Editing a minibinder against an anti-sigma factor antagonist

A phenylalanine sits at the heart of this site, among leucine, isoleucine and methionine side chains, with lysines and an arginine around the edge. It belongs to the target, an anti-sigma factor antagonist from Chlamydiota. All structures and binding changes here come from computation, and none was measured in the lab.

Target sequence: MGVGLRIELEEVEQRVILRIDGRIDAASAPILDRKINSLIDEQHTHLILDFTRTDYLSSAGMRVLLSAIKKLKPQKGGVVLFGASEEVLEVIRMAGFDKIFRIYSSEKEALQHQSPSK

Starting binder sequence: SLNLAEQLQIFQALMINGDPDIESILEEMKKSFKDSKYSDDFEKFYKAVKKSDDIGNLSDEGFDLFFDLQKKVNKEEKVSDAAENEVKKLLQ

Computed backbone of the complex, before any changes:
Amino acid sequence: MGVGLRIELEEVEQRVILRIDGRIDAASAPILDRKINSLIDEQHTHLILDFTRTDYLSSAGMRVLLSAIKKLKPQKGGVVLFGASEEVLEVIRMAGFDKIFRIYSSEKEALQHQSPSK
Amino acid sequence: SLNLAEQLQIFQALMINGDPDIESILEEMKKSFKDSKYSDDFEKFYKAVKKSDDIGNLSDEGFDLFFDLQKKVNKEEKVSDAAENEVKKLLQ
Repeated sequence: MGVGLRIELEEVEQRVILRIDGRIDAASAPILDRKINSLIDEQHTHLILDFTRTDYLSSAGMRVLLSAIKKLKPQKGGVVLFGASEEVLEVIRMAGFDKIFRIYSSEKEALQHQSPSK
Repeated sequence: SLNLAEQLQIFQALMINGDPDIESILEEMKKSFKDSKYSDDFEKFYKAVKKSDDIGNLSDEGFDLFFDLQKKVNKEEKVSDAAENEVKKLLQ
């Protein structure tokens, strides 16, 4: 059953975007983790996460994102975020993850800086 | 010399890299945090990390303590441009 998080995959310009809707907390973070790992298993090395409808990001969510970066780094891949609210951005910045992730304000900017992966 | 926020950021980068130097930086952080107002928070983190044989793969508890420590330190100290460039080099 849902725990206040939905994730939809959408292909845009030969890139897969994870559209995140809801809260990323201890109860829901496993949903995001499983989606990310599925994409990694399908050999997607460059992940784009749409935070436009993300209401909340906990330490558990940050652990999932860190795990993704660690898995993708050997493949010269990475994680890109866009559309995060100021509240979510504050969490990311206070944890120093703004030095780790590429974070954009819009989908257009994210797509401009991310080559098609695979 | 690196301030406390910069040391935490370097630790985070080494953790992502799986870099063996992470143990050395952890011990230097212990020295730097000893006389700081974050000493108690750091000791909780340090103990959680030392429970594991693999410092670079934090347990959930270790990560939560690191996350909270980083938030507290980053409110009062800033990562310089030079340290940020070093983090970028470590990550790419």

The binder has 92 residues and meets the target mainly through helices 1, 4 and 5. Each round applies a pair of edits to the incumbent, the best design so far, and is compared with it.

Round 1 makes D64L and K71I in binder helix 4, where D64 hydrogen-bonds to target S59 and K71 rests against target M94. Predicted affinity is essentially unchanged. L64 only grazes S59, while I71 keeps the M94 contact, so the hydrogen bond appears dispensable. The starting design remains the incumbent.

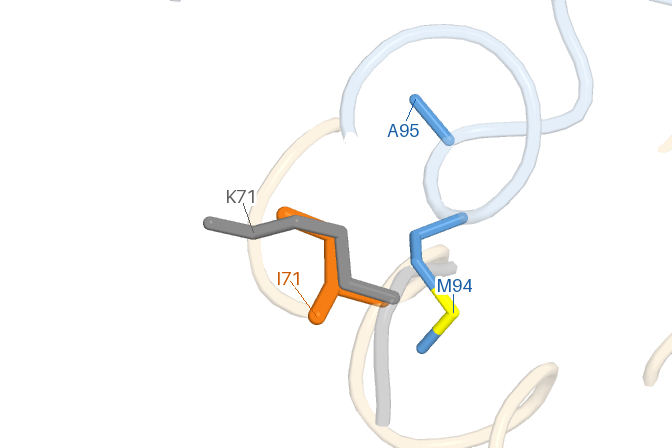
K71I beside target M94 and A95, with the old side chain gray, the new one orange and target residues blue. These views use one predicted model apiece and draw its polar contacts as dashes; only those that persist from model to model count as bonds in the text.

Round 2 tries K71M and K75F, replacing helix 4 lysines that both lean on target M94. The design scores level with the incumbent and is set aside. Both new residues touch M94, and M71 reaches target A95, but binder Q9 loses its hold on target G96. The lysines' aliphatic stems may already cover the methionine adequately.

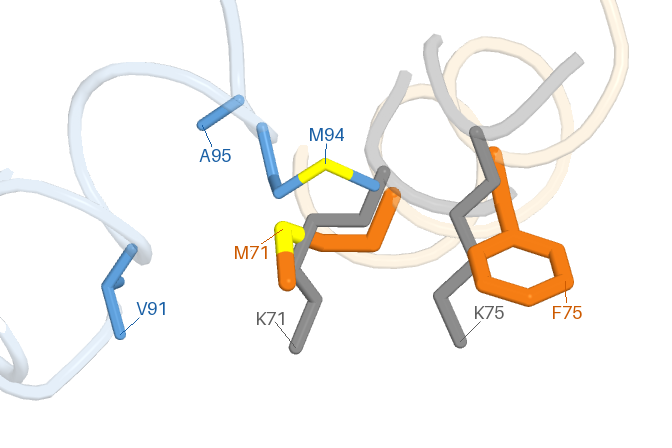
K71M and K75F with target V91, M94 and A95.

Round 3 combines Q70Y and L91Q. Binder Q70, in helix 4, hydrogen-bonds to the backbone of target A95; L91, in helix 5, touches target I100 and bonds through its backbone to target K73. Predicted affinity decreases sharply. No reliable bound arrangement emerges, so contacts cannot explain the loss or assign it to either edit.

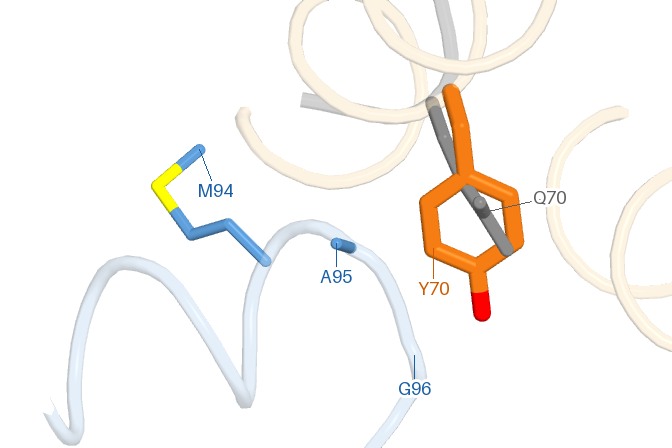
Q70Y near target M94, A95 and G96.

Round 4 brings Q12L and D19S. Binder Q12, in helix 1, lies against target F97 and I100, while the loop residue D19 has no persistent target contact. The pair is expected to enhance affinity greatly, and both edits enter the incumbent. L12 touches the same partners, and S19 stays out of the interface. Replacing a polar amide with leucine against this greasy surface is the likely reason, although the edits are not tested separately.

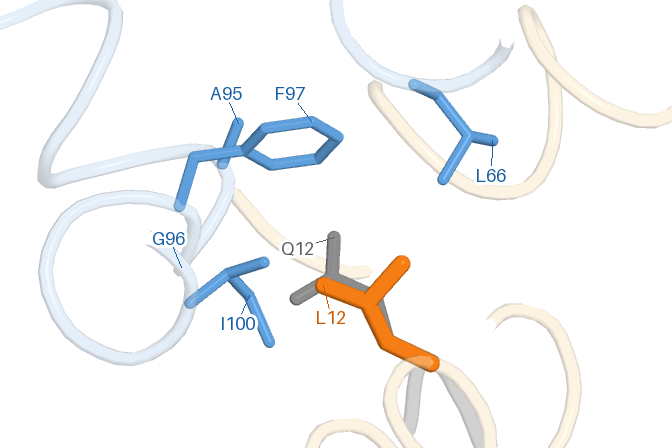
Q12L among target L66, A95, G96, F97 and I100.

Round 5 introduces Q9S and E84W. In helix 1, Q9 hydrogen-bonds to the backbone of target G96 and touches target K99, which E84 of helix 5 also contacts. The result scores far below the incumbent. S9 loses steady contact, W84 lies against G96 and K99, and binder L12 loses target I100. Serine is probably too short to stand in for glutamine, though the bulky tryptophan could also disturb the fit.

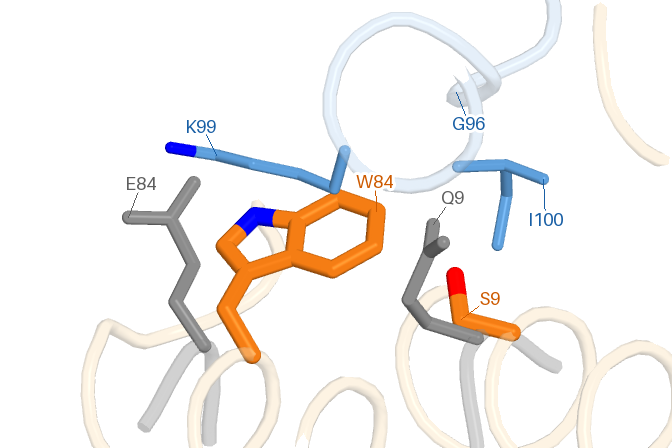
E84W and Q9S with target G96, K99 and I100.

Round 6 pairs F67R with L91I. Binder F67, in helix 4, covers target S59, M62, V91 and A95, and L91 meets target I100 and K73. Predicted affinity holds steady, so the incumbent stays. The binder adopts a different pose, with R67 against target V91 and M94, and I91 against target L66, F97 and I100. The tie therefore says little about arginine in the original pocket.

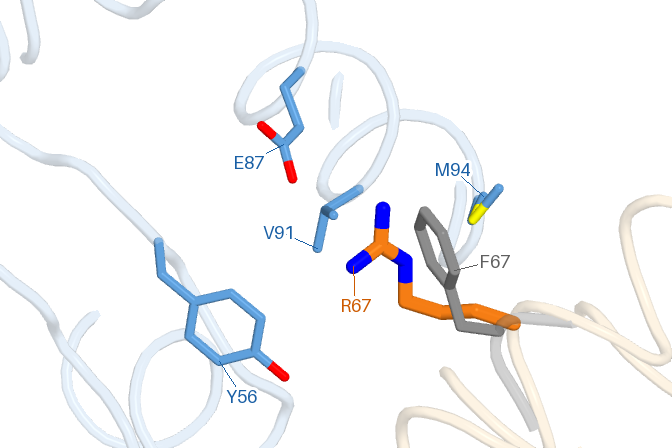
F67R near target Y56, E87, V91 and M94, with the old binder laid onto the new pose.

Round 7 makes F63A and E84L. Binder F63, in helix 4, nestles among target M62, R63, L66 and F97, and E84 touches target K99. These edits are predicted to weaken binding. A63 retains only R63, while L84 still meets K99. Binder L12 and F67 pick up L66 and F97 respectively, but perhaps cannot make up for the missing ring.

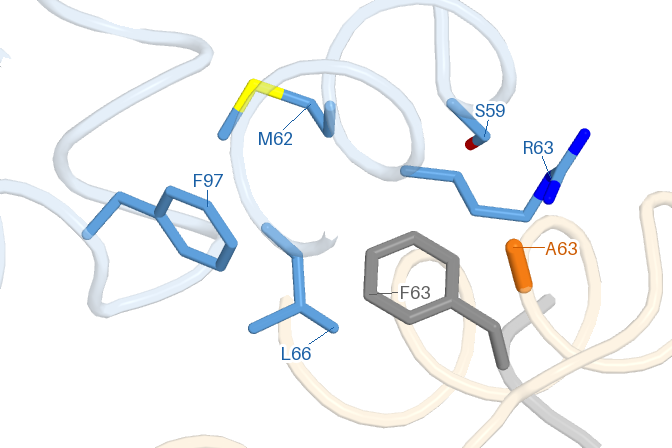
F63A with target S59, M62, R63, L66 and F97.

Round 8 tests F63Y, at that same pocket, with K71A, at the lysine beside target M94. Predicted affinity decreases. Y63 keeps target R63 and L66 but loses M62 and F97, whereas A71 still touches M94 and adds a backbone hydrogen bond to it. The tyrosine hydroxyl may sit poorly on the pocket's nonpolar floor.

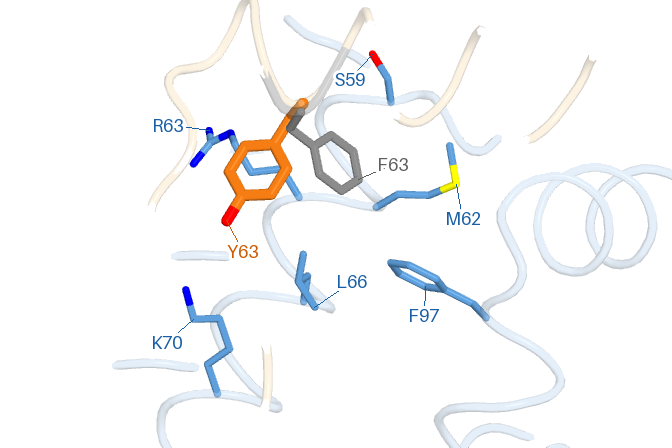
F63Y with target S59, M62, R63, L66, K70 and F97.

Round 9 applies L12K and F63H to binder residues that both contact target F97. The design scores about the same as the incumbent and is not kept. K12 touches target I100 and hydrogen-bonds to the A95 backbone, H63 holds target R63 and L66, and binder F67 takes up F97. This rearrangement may compensate, so neither leucine nor phenylalanine looks strictly required.

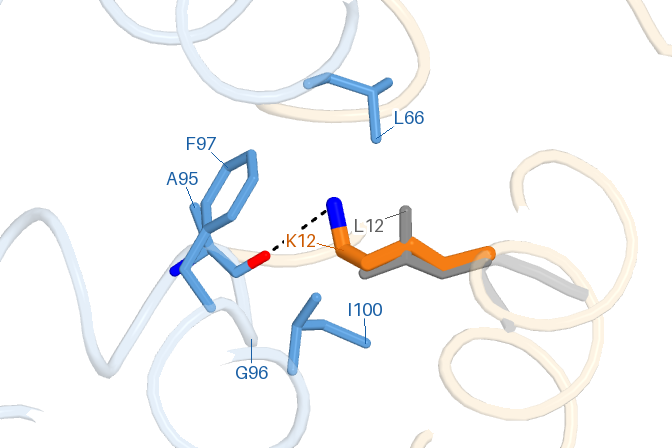
L12K among target L66, A95, G96, F97 and I100.

Round 10 makes M15F and E84N. Binder M15, in helix 1, only brushes target K70, and E84 lies by target K99. The pair is expected to reduce affinity. F15 gains contact with target L66 and K70, including a backbone hydrogen bond to the lysine. N84 keeps K99, but binder V79 loses it. Removing an acid beside that lysine may cost more than the ring adds.

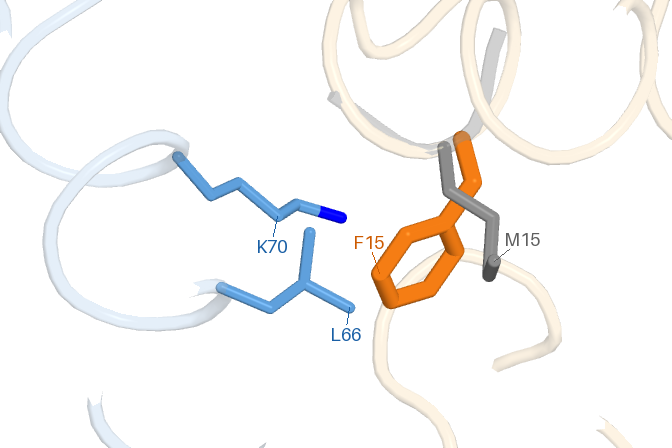
M15F beside target L66 and K70.

Round 11 tries I16T and Q92L. Binder I16, in helix 1, fits among target L66, I69, K70 and I100, and the backbone of the terminal Q92 bonds to target K73. This design scores below the incumbent. T16 keeps only I69, and L92 scarcely reaches K73. Threonine is probably too small and polar for the hollow, though the lost hydrogen bond may contribute.

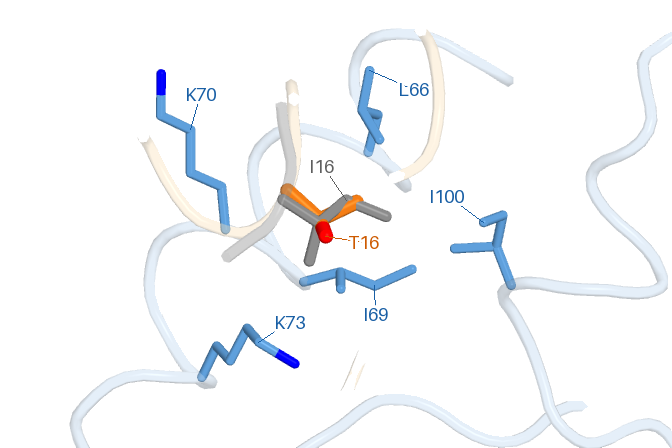
I16T with target L66, I69, K70, K73 and I100.

Round 12 places I16K in that hollow and adds V79Q, at a binder loop residue touching target K99. Predicted affinity decreases steeply. K16 still reaches target L66, I69 and I100, Q79 all but leaves K99, and binder F63 loses L66. A positive charge likely suits neither the nonpolar hollow nor the target lysines bordering it.

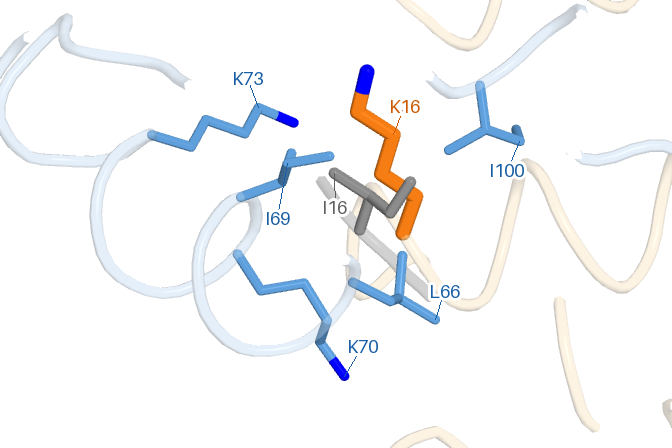
I16K with target L66, I69, K70, K73 and I100.

Round 13 brings Q9Y and E84V. Both original residues touch target K99, and Q9 also bonds to the backbone of target G96. The edits are predicted to weaken binding greatly. Y9 lies against target K99 and I100 without that bond, and V84 keeps K99 but has no charge to offer it. Nonpolar contact seems a poor substitute for the polar groups here.

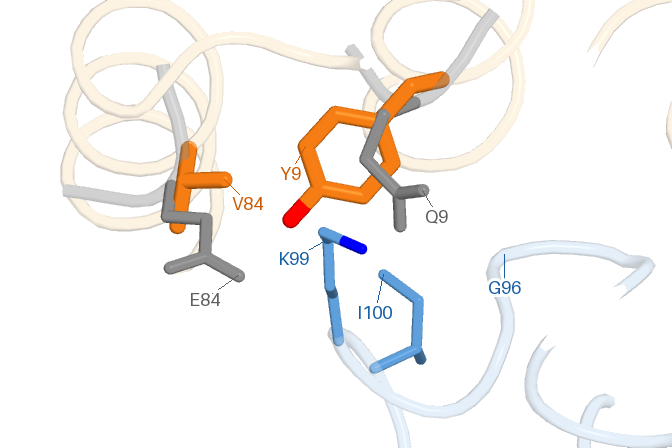
Q9Y and E84V with target G96, K99 and I100.

Round 14 combines D60A and K75R in helix 4, where D60 forms a salt bridge with target R63 and K75 touches target M94. Predicted affinity shows no real change, and the incumbent stands. A60 hardly meets R63, and R75 has no lasting contact. The backbone of binder L58 now hydrogen-bonds to R63, which may offset the lost bridge.

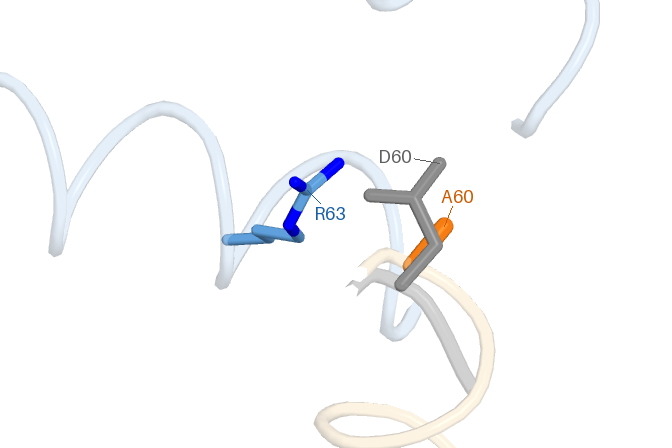
D60A beside target R63.

Round 15 pairs I16K, in the hollow by target L66 and I69, with L90W, at a helix 5 residue that grazes target K73. The design scores far below the incumbent. K16 touches target I69 and I100 and bonds to the I100 backbone, W90 finds no steady partner, and binder L91 loses its bond to K73. The same large loss with a different companion edit points to the lysine.

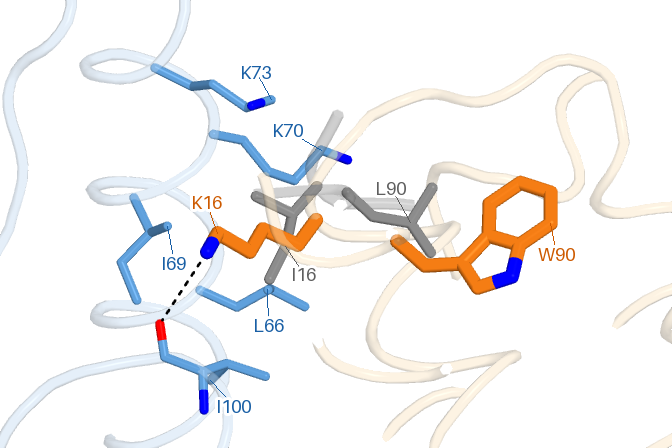
I16K and L90W with target L66, I69, K70, K73 and I100.

Round 16 makes Q9M and N57R. Binder Q9 hydrogen-bonds to the backbone of target G96, and the loop residue N57 to target K70. A large decrease in affinity is predicted. M9 touches target G96, K99 and I100, while R57 loses contact. Methionine has glutamine's reach but cannot donate its hydrogen bond, and arginine may be repelled by K70.

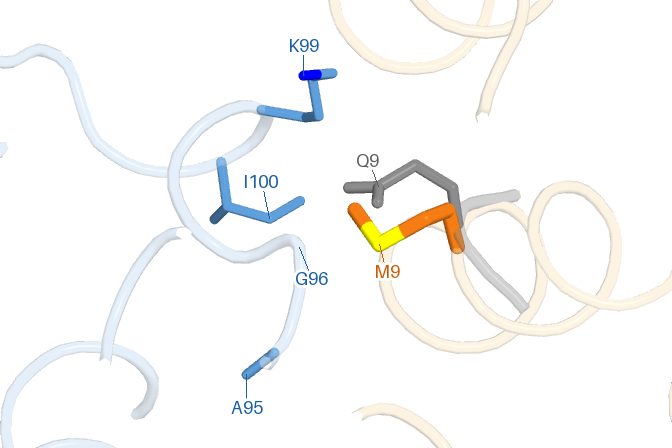
Q9M with target A95, G96, K99 and I100.

Round 17 tests N57K and D60N, at the binder's hydrogen bond to target K70 and its salt bridge to target R63. These edits are expected to reduce affinity. K57 makes no stable contact, while N60 still hydrogen-bonds to R63. Since the bridge was lost without penalty in round 14, suspicion falls on position 57.

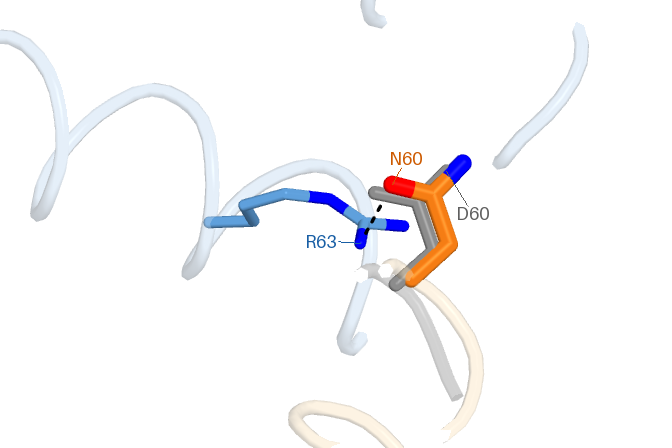
D60N beside target R63.

Round 18 introduces F67W and Q70L. Binder F67 covers target S59, M62, V91 and A95, and Q70 bonds to the A95 backbone. Predicted affinity decreases. W67 keeps the old partners and adds target F97, while L70 touches A95 without the bond. Crowding or an unsatisfied backbone group could be responsible.

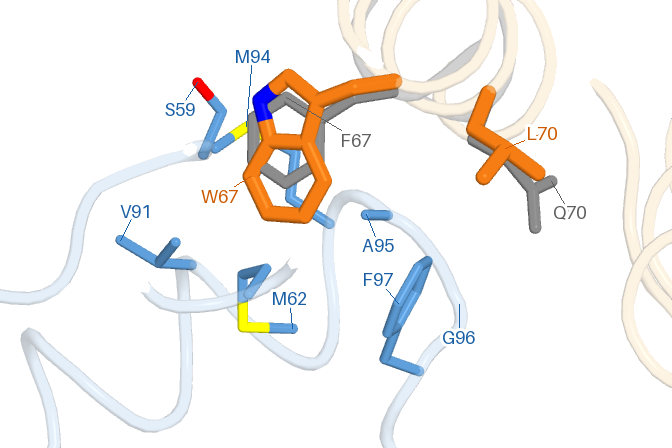
F67W and Q70L with target S59, M62, V91, M94, A95, G96 and F97.

Round 19 makes E6D and D60E. Binder E6, in helix 1, has no regular target contact, and D60 pairs with target R63. The edits are predicted to strengthen binding, and both are kept. D6 remains out of contact and E60 only skims R63, which loses its salt bridge to binder D64 but bonds to the backbone of binder L58. That bond also appeared in rounds without a gain, so the contacts leave this improvement unexplained.

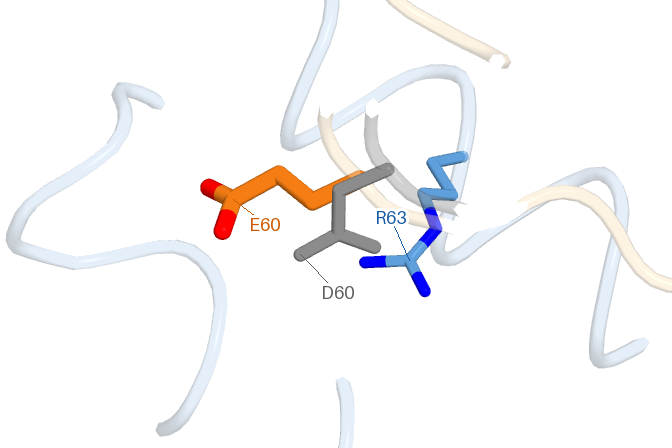
D60E beside target R63.

The best design overall carries E6D, Q12L, D19S and D60E. It scores far above the start, and its predicted interface is confident.

Final binder sequence: SLNLADQLQIFLALMINGSPDIESILEEMKKSFKDSKYSDDFEKFYKAVKKSDDIGNLSEEGFDLFFDLQKKVNKEEKVSDAAENEVKKLLQ

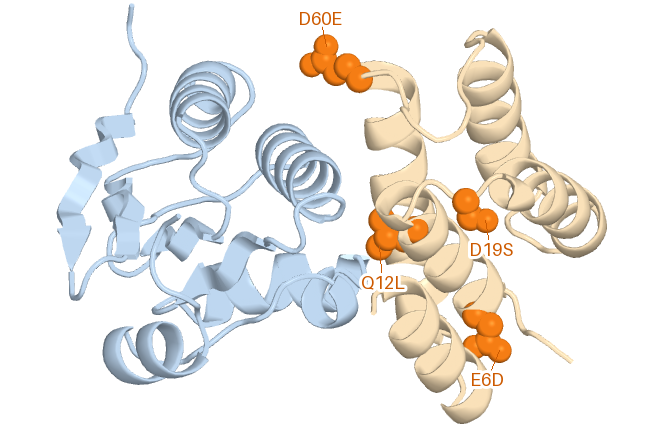
The whole final complex, with the target pale blue, the binder pale orange and side chains that differ from the start as orange spheres.

The predictions favor a binder that covers the target's hydrophobic patch with well-fitting nonpolar side chains: leucine at 12 against F97 and I100, isoleucine at 16 against L66 and I69, and phenylalanines at 63 and 67 around M62. Lysine at 12 with histidine at 63 is tolerated, without gain. Positions 71 and 75, beside target M94, are permissive, and a salt bridge from position 60 to target R63 appears optional.

Around the patch, the predictions favor glutamines at binder positions 9 and 70, which reach the target backbone at G96 and A95, and glutamate at 84 beside target K99. Every round replacing one of these scores lower, though always with a second edit present, and the bonds themselves can lapse without penalty. The changes to avoid are lysine or threonine at 16, alanine or tyrosine at 63, a positive charge in place of asparagine at 57, and above all the loss of glutamine at 9.